The target is a BPTI/Kunitz inhibitor domain-containing protein from Meloidogyne, possibly a single domain of it: MNSSHSEDREGHSQTTGSPTLFKKRCQKDKDEGNSDCNKPHPTDSWWYAKADKECKSFKYKGCGGNNNRFKSKSLCEKACKKK

The starting design is a 94-residue minibinder: SAVRQMRRFYRRTARARTLQEKLRIAKEMQRFVEAQGGTTKDHKDLRAFVEIHISSVEYALAQPRPPRDELEEIVQSARYALNLFRRIKRKEAQ

Folding the sequences together gives this model.
């Protein structure tokens, strides 16, 4: 009865960096983190601001935070912006 | 073949029992993908996506109890990297 592994090719529009794959990540608020770990690495970072539908920069403190954080604007856009 | 190597990275990621092992595999995959080279948009996208995949593992590793959906994201993103690589190889084969 159950389960066919036949793959449906139709109806799938896959884009690089699909927003569905990272939907929860892209919806989190900016989190600048803290300096409360052994080797903090503060760095300029990027996050997806869902209210503006735009990737924006911020200064990450080096420890903690959340995964709405990318090393470059381009990575943020590939993960979170729609094409 | 190179596609078989990428499929192995995905399968090893899915089977790995620790996030530390998943991170090790993700970095191996990154080196493999970078060694393939290429300057097309698809090649650049694949390298960028592998960096995003590594960051997903690193973030999960930094949490004492990563949520189930973040753990599933890691496996799914490894599969997505395989699919991007397959697309590249199909185009190269013409």
């Amino acid at each position: 009865m159950n389960s066919s592994h036949s793959e449906d090719r139709e109806g799938h529009s896959q884009t690089t960096g699909s927003p569905t794959l990272f939907k929860k990540r892209c919806q989190k608020d900016k989190d600048e983190g803290n300096s409360d770990c052994n080797k903090p690495h503060p760095t300029d970072s990027w996050w997806y601001a869902k209210a503006d539908k735009e990737c924006k920069s911020f200064k990450y403190k080096g420890c903690g935070g959340n995964n709405n954080r990318f090393k470059s604007k381009s990575l943020c856009e590939k993960a979170c912006k729609k094409k | 073949s190179a596609v078989r190597q990428m499929r192995r990275f995905y399968r090893r990621t899915a089977r790995a029992r620790t996030l530390q092992e998943k991170l090790r595999i993700a970095k191996e995959m990154q080196r493999f993908v970078e060694a393939q080279g290429g300057t097309t948009k698809d090649h650049k996208d694949l390298r960028a996506f592998v960096e995003i995949h590594i960051s997903s593992v690193e973030y999960a590793l930094a949490q004492p109890r990563p949520p189930r959906d973040e753990l599933e994201e890691i496996v799914q993103s490894a599969r997505y990297a395989l699919n991007l690589f397959r697309r590249i190889k199909r185009k190269e084969a013409q």

The site combines the nonpolar target residues L21, F22, L75 and A79 with basic ones such as K24, R25, K28 and K78, beside a loop carrying N66 and N67. The binder faces it with helices 3 and 4. All structures and outcomes described here come from computation, not experiment. Each mutant is compared with the parent sequence, the best design up to that point.

S55N, in binder helix 3, is predicted to boost binding greatly. Serine and asparagine both hydrogen-bond to target R25, and binder Y80 gains a contact with target S18. The longer amide may reach its partner more comfortably, but the contacts hardly explain so large an effect. N55 enters the parent sequence.

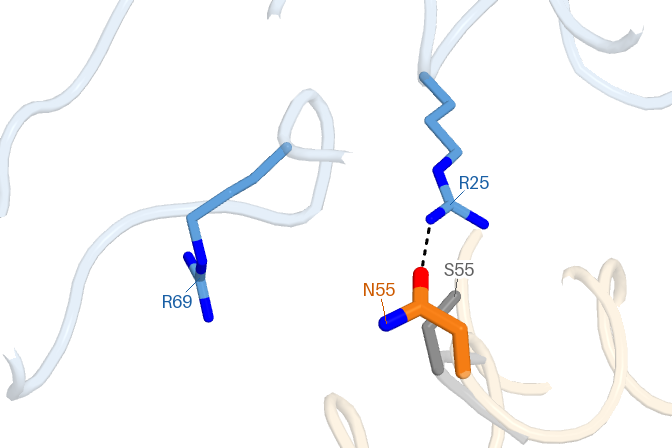
S55N near target R25 and R69, with the old side chain gray, the new one orange and target residues blue. Throughout, dashed lines are the polar contacts of just the one model drawn; the description keeps to bonds found in a majority of the models.

With I52K, also in helix 3, the modelled interaction gets much weaker. Isoleucine rests against target F22 and L75, whereas the lysine mutant cannot be placed reliably on the target. A positive charge is probably unwelcome on a nonpolar patch bordered by basic residues.

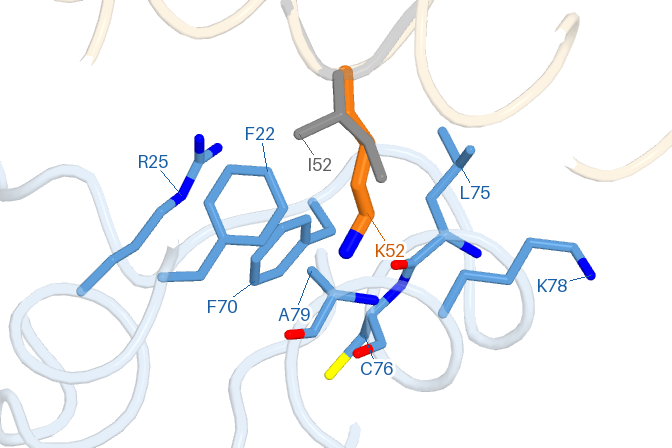
I52K laid onto the parent's pose, among target F22, R25, F70, L75 and K78.

I52F is predicted to weaken binding sharply. Again no trustworthy pose emerges, so the new contacts are unknown. Since phenylalanine is nonpolar, the result suggests that shape also matters: a broad, rigid ring may not fit where isoleucine does. I52 stays.

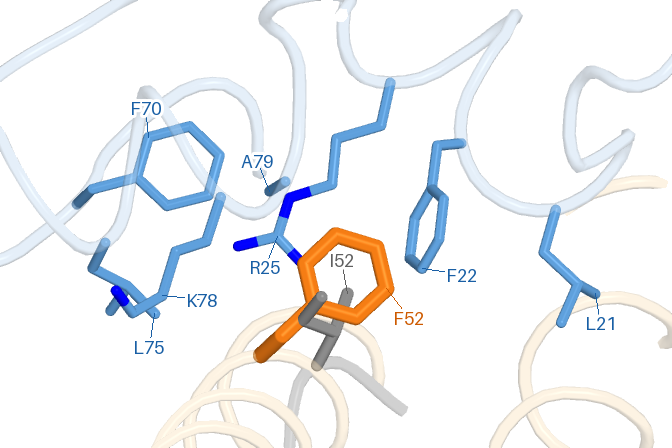
I52F beside target L21, F22, F70, L75 and A79.

S77I, in helix 4, is predicted to strengthen binding. Serine touches target L21, while isoleucine lies against target F22, plausibly covering more nonpolar surface. The pose also shifts. Binder N55 gives up its hydrogen bond to target R25 and meets target K71, and binder Y59 loses a hydrogen bond to target R69. Binder E73 now contacts target R25, and binder Y80 bonds to the backbone of target T16. The benefit may owe something to this rearrangement. I77 is carried forward.

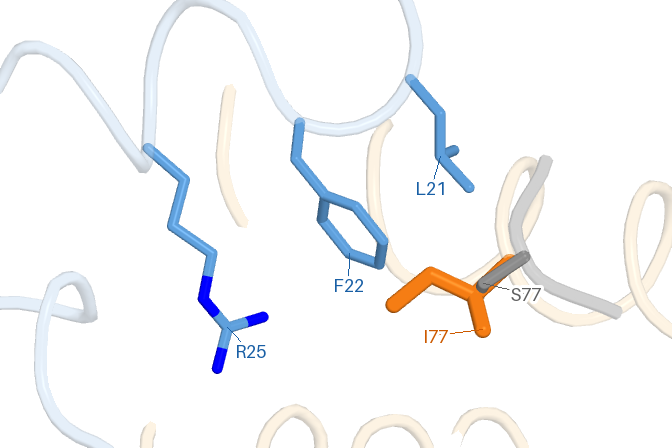
S77I with target L21, F22 and R25.

A62D, at the end of helix 3, leaves predicted binding about the same. Alanine has no lasting partner in this parent, and aspartate finds a hydrogen bond to target H41. Binder F49 gains contact with target K78, but binder Y59 and R87 part from target N67 and T16, respectively. These changes may cancel, and alanine is retained.

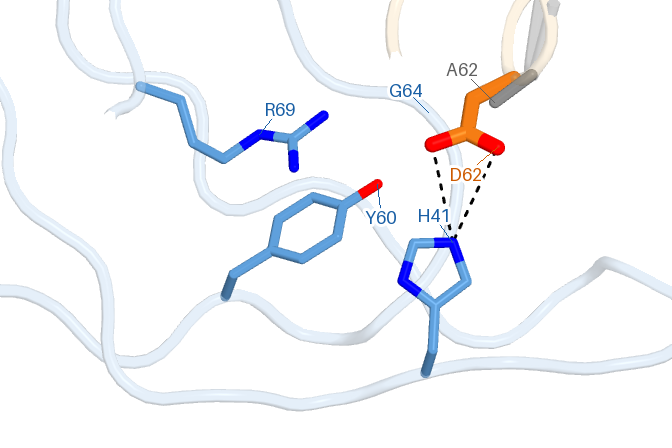
A62D, with the old binder laid onto the new pose, near target H41, Y60, G64 and R69.

The modelled interaction gets stronger with Y59N, in helix 3. Tyrosine lies against target N67 and R69 and hydrogen-bonds to the R69 backbone. Asparagine lets go of N67 but bonds to both the backbone and the side chain of R69, so a compact amide seems to suit this polar loop better than a ring. Binder F49 and I52 also reach target K78. The gain comes even though binder K41 approaches that like charge and binder Y80 and R87 lose touch with target T16. N59 joins the parent sequence.

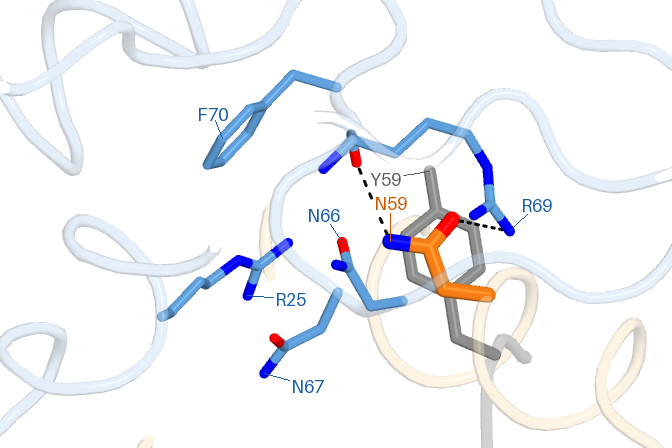
Y59N beside target R25, N66, N67, R69 and F70.

A62T makes no appreciable difference to predicted binding. In the present parent, alanine forms a backbone-to-backbone hydrogen bond with target G64. Threonine preserves it and adds bonds to target Y60, R69 and the G64 backbone, while binder Q63 loses contact with target G65. Such bonds may do little more than replace those made with water. The parent sequence is unchanged.

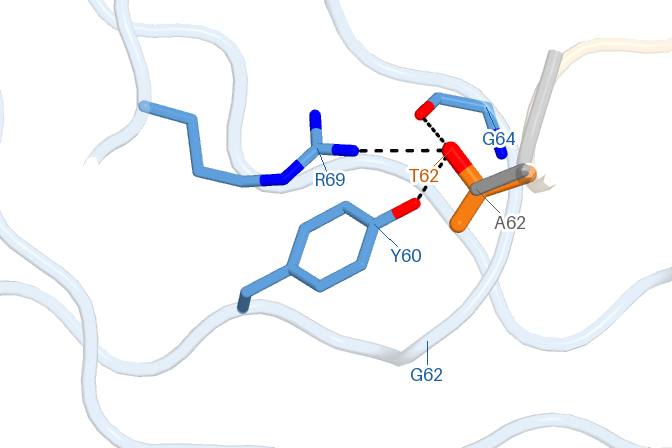
A62T with target Y60, G62, G64 and R69.

For E58D, in helix 3, the modelled interaction holds level. Glutamate forms a salt bridge with target K71, whereas the shorter aspartate has no persistent partner. Binder N55 picks up a hydrogen bond to the backbone of target R69. Either this compensates or the bridge contributes little. E58 remains.

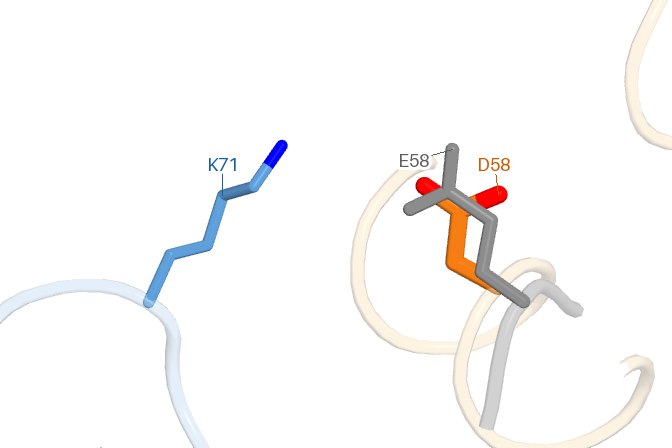
E58D opposite target K71.

A48S, earlier in the same helix, is predicted to be neutral for binding. Both small side chains sit against target K78, and the added hydroxyl gains no hydrogen bond to the target. Alanine is kept.

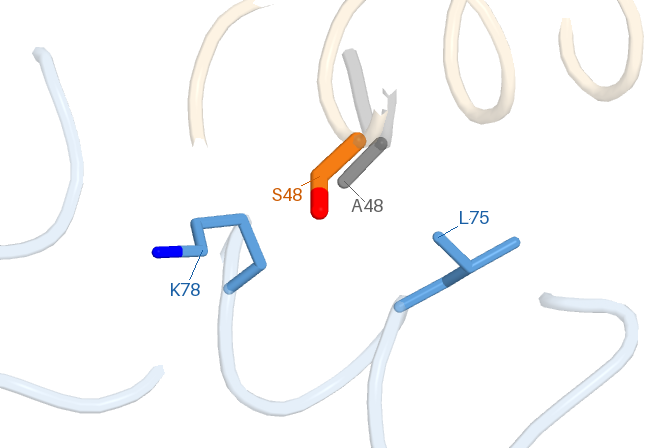
A48S next to target L75 and K78.

S56E, in helix 3, is predicted to diminish binding. Serine hydrogen-bonds to target R25. Glutamate makes a salt bridge there and also bonds to target N67, but binder Q63 loses target G65 and binder E73 loses target F22. The larger side chain may disturb the surrounding fit by more than its charge pairing repays. S56 stays.

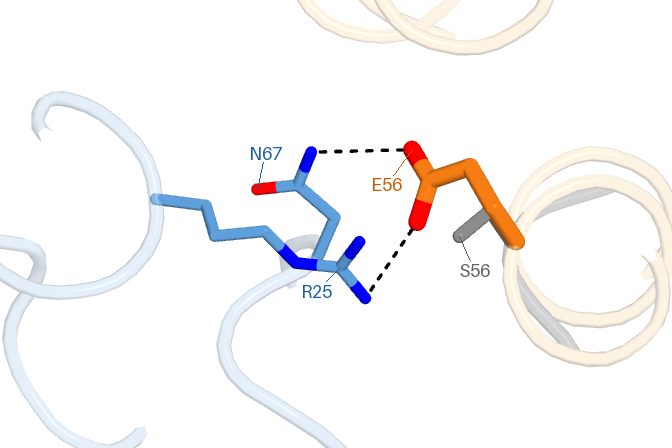
S56E with target R25 and N67.

N55W weakens the modelled interaction. In this parent, asparagine nestles against target F70 and K71 and hydrogen-bonds to the K71 backbone. Tryptophan spreads across target R69, F70 and K71, bonding to the R69 backbone instead. The salt bridge to target K71 passes from binder E58 to E51, and binder N59 no longer lies closely against target R69. The bulky ring probably crowds its neighbors, and the replacement is dropped.

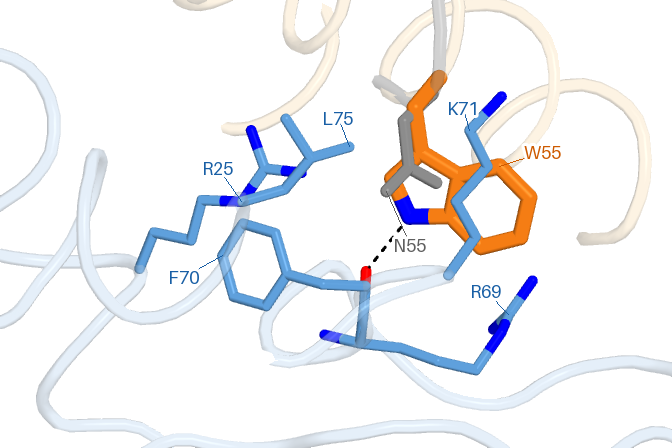
N55W among target R25, R69, F70, K71 and L75.

Predicted binding is essentially unchanged by N55Q. Glutamine loses the contact with target F70 but retains the contact and backbone hydrogen bond with target K71. An amide of either length apparently serves here. The parent keeps asparagine.

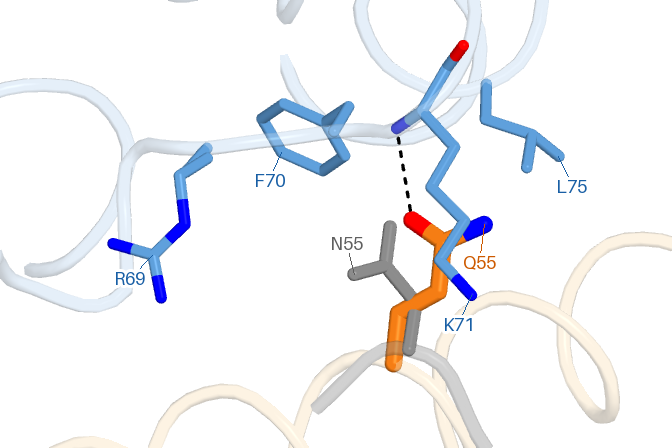
N55Q near target R69, F70, K71 and L75.

D69S, in helix 4, neither strengthens nor weakens the modelled interaction appreciably. Aspartate touches target K24 and forms a salt bridge with target K28, and serine maintains neither contact. Binder N55 gains a bond to the backbone of target R69, while binder Q63 and E70 lose target G65 and N66, respectively. The bridge appears dispensable, perhaps because binder E70 also pairs with target K28 in the parent. D69 is left in place.

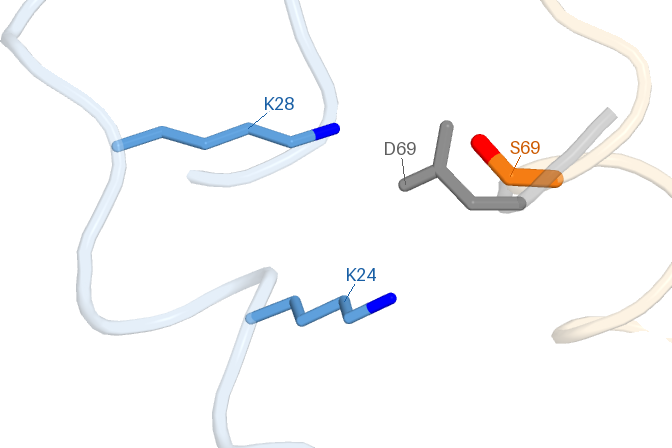
D69S facing target K24 and K28.

I52D is predicted to weaken binding. Isoleucine in this parent contacts target F22, L75, K78 and A79. Aspartate exchanges these for a salt bridge with target R25 and a contact with target F70. Binder S56 loses its bond to target R25, and binder N55 switches from the backbone of target K71 to that of R69. Charge pairing seems a poor substitute for a well-fitting nonpolar side chain, and I52 is retained.

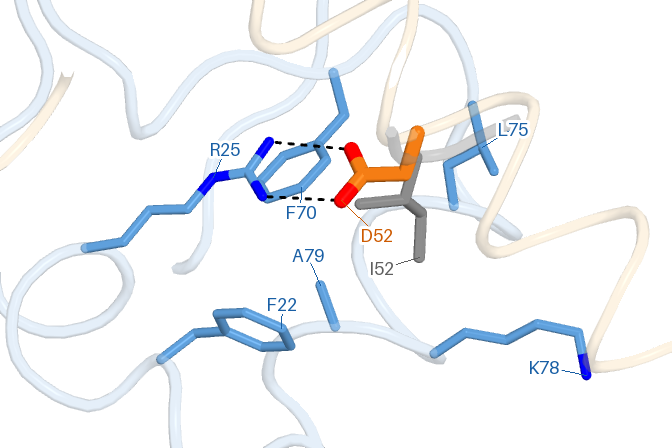
I52D among target F22, R25, F70, L75, K78 and A79.

Y80T, in helix 4, has little effect on predicted binding. Threonine touches target L21 as tyrosine does, although binder F49 loses contact with target K78. The aromatic ring seems unnecessary, but the mutant offers no advantage and is set aside.

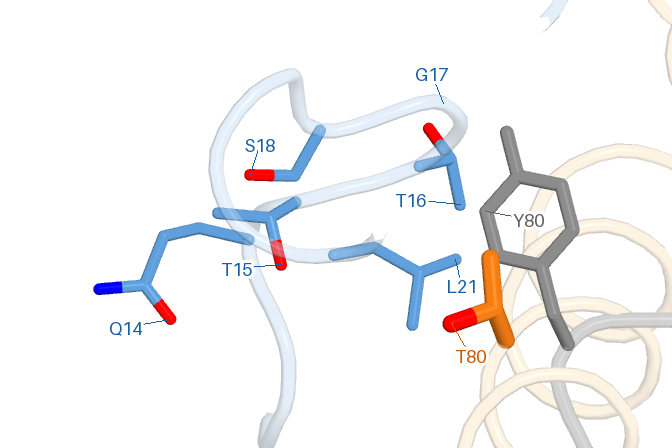
Y80T beside target L21 and the stretch from Q14 to S18.

With R90A, late in helix 4, the modelled interaction stays much as it is. Neither arginine nor alanine engages the target consistently, which probably explains the indifference. R90 remains.

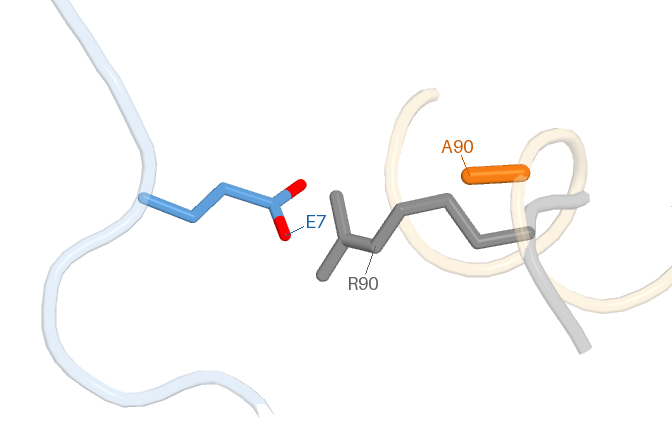
R90A shown with target E7.

The best design overall carries S55N, S77I and Y59N. It has a confidently modelled interface and is predicted to bind far more strongly than the starting design: SAVRQMRRFYRRTARARTLQEKLRIAKEMQRFVEAQGGTTKDHKDLRAFVEIHINSVENALAQPRPPRDELEEIVQIARYALNLFRRIKRKEAQ

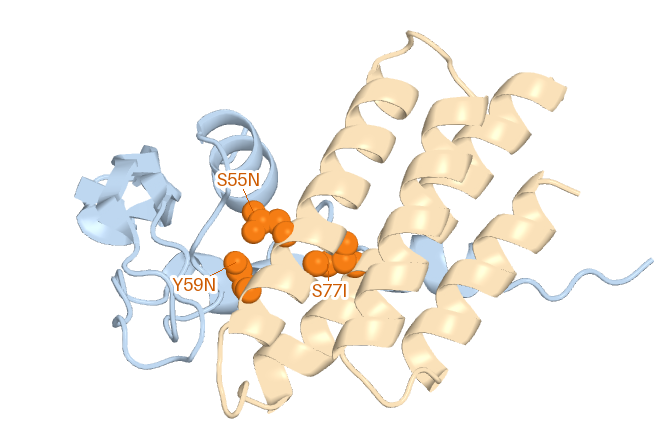
The final complex, with the target pale blue, the binder pale orange and the side chains that differ from the start as orange spheres.

The predictions favor a closely fitted nonpolar center flanked by modest polar side chains. Isoleucine at binder position 52 covers target F22, L75 and A79, and isoleucine at 77 covers target L21 and F22. Along the target's R69–K71 segment, amides that hydrogen-bond to the backbone do well: asparagine or glutamine at binder position 55, and asparagine at 59. Facing target R25, binder position 56 fares better with a small hydroxyl than with glutamate.

The replacements to avoid, according to the models, are a charge of either sign or a phenylalanine ring at binder position 52, tryptophan at 55 and glutamate at 56. Binder positions 48, 58, 62, 69, 80 and 90 tolerate the replacements tried. Although the site is rich in basic residues, an added salt bridge or hydrogen bond does not by itself improve predicted binding, and the fit of the side chain appears to matter more.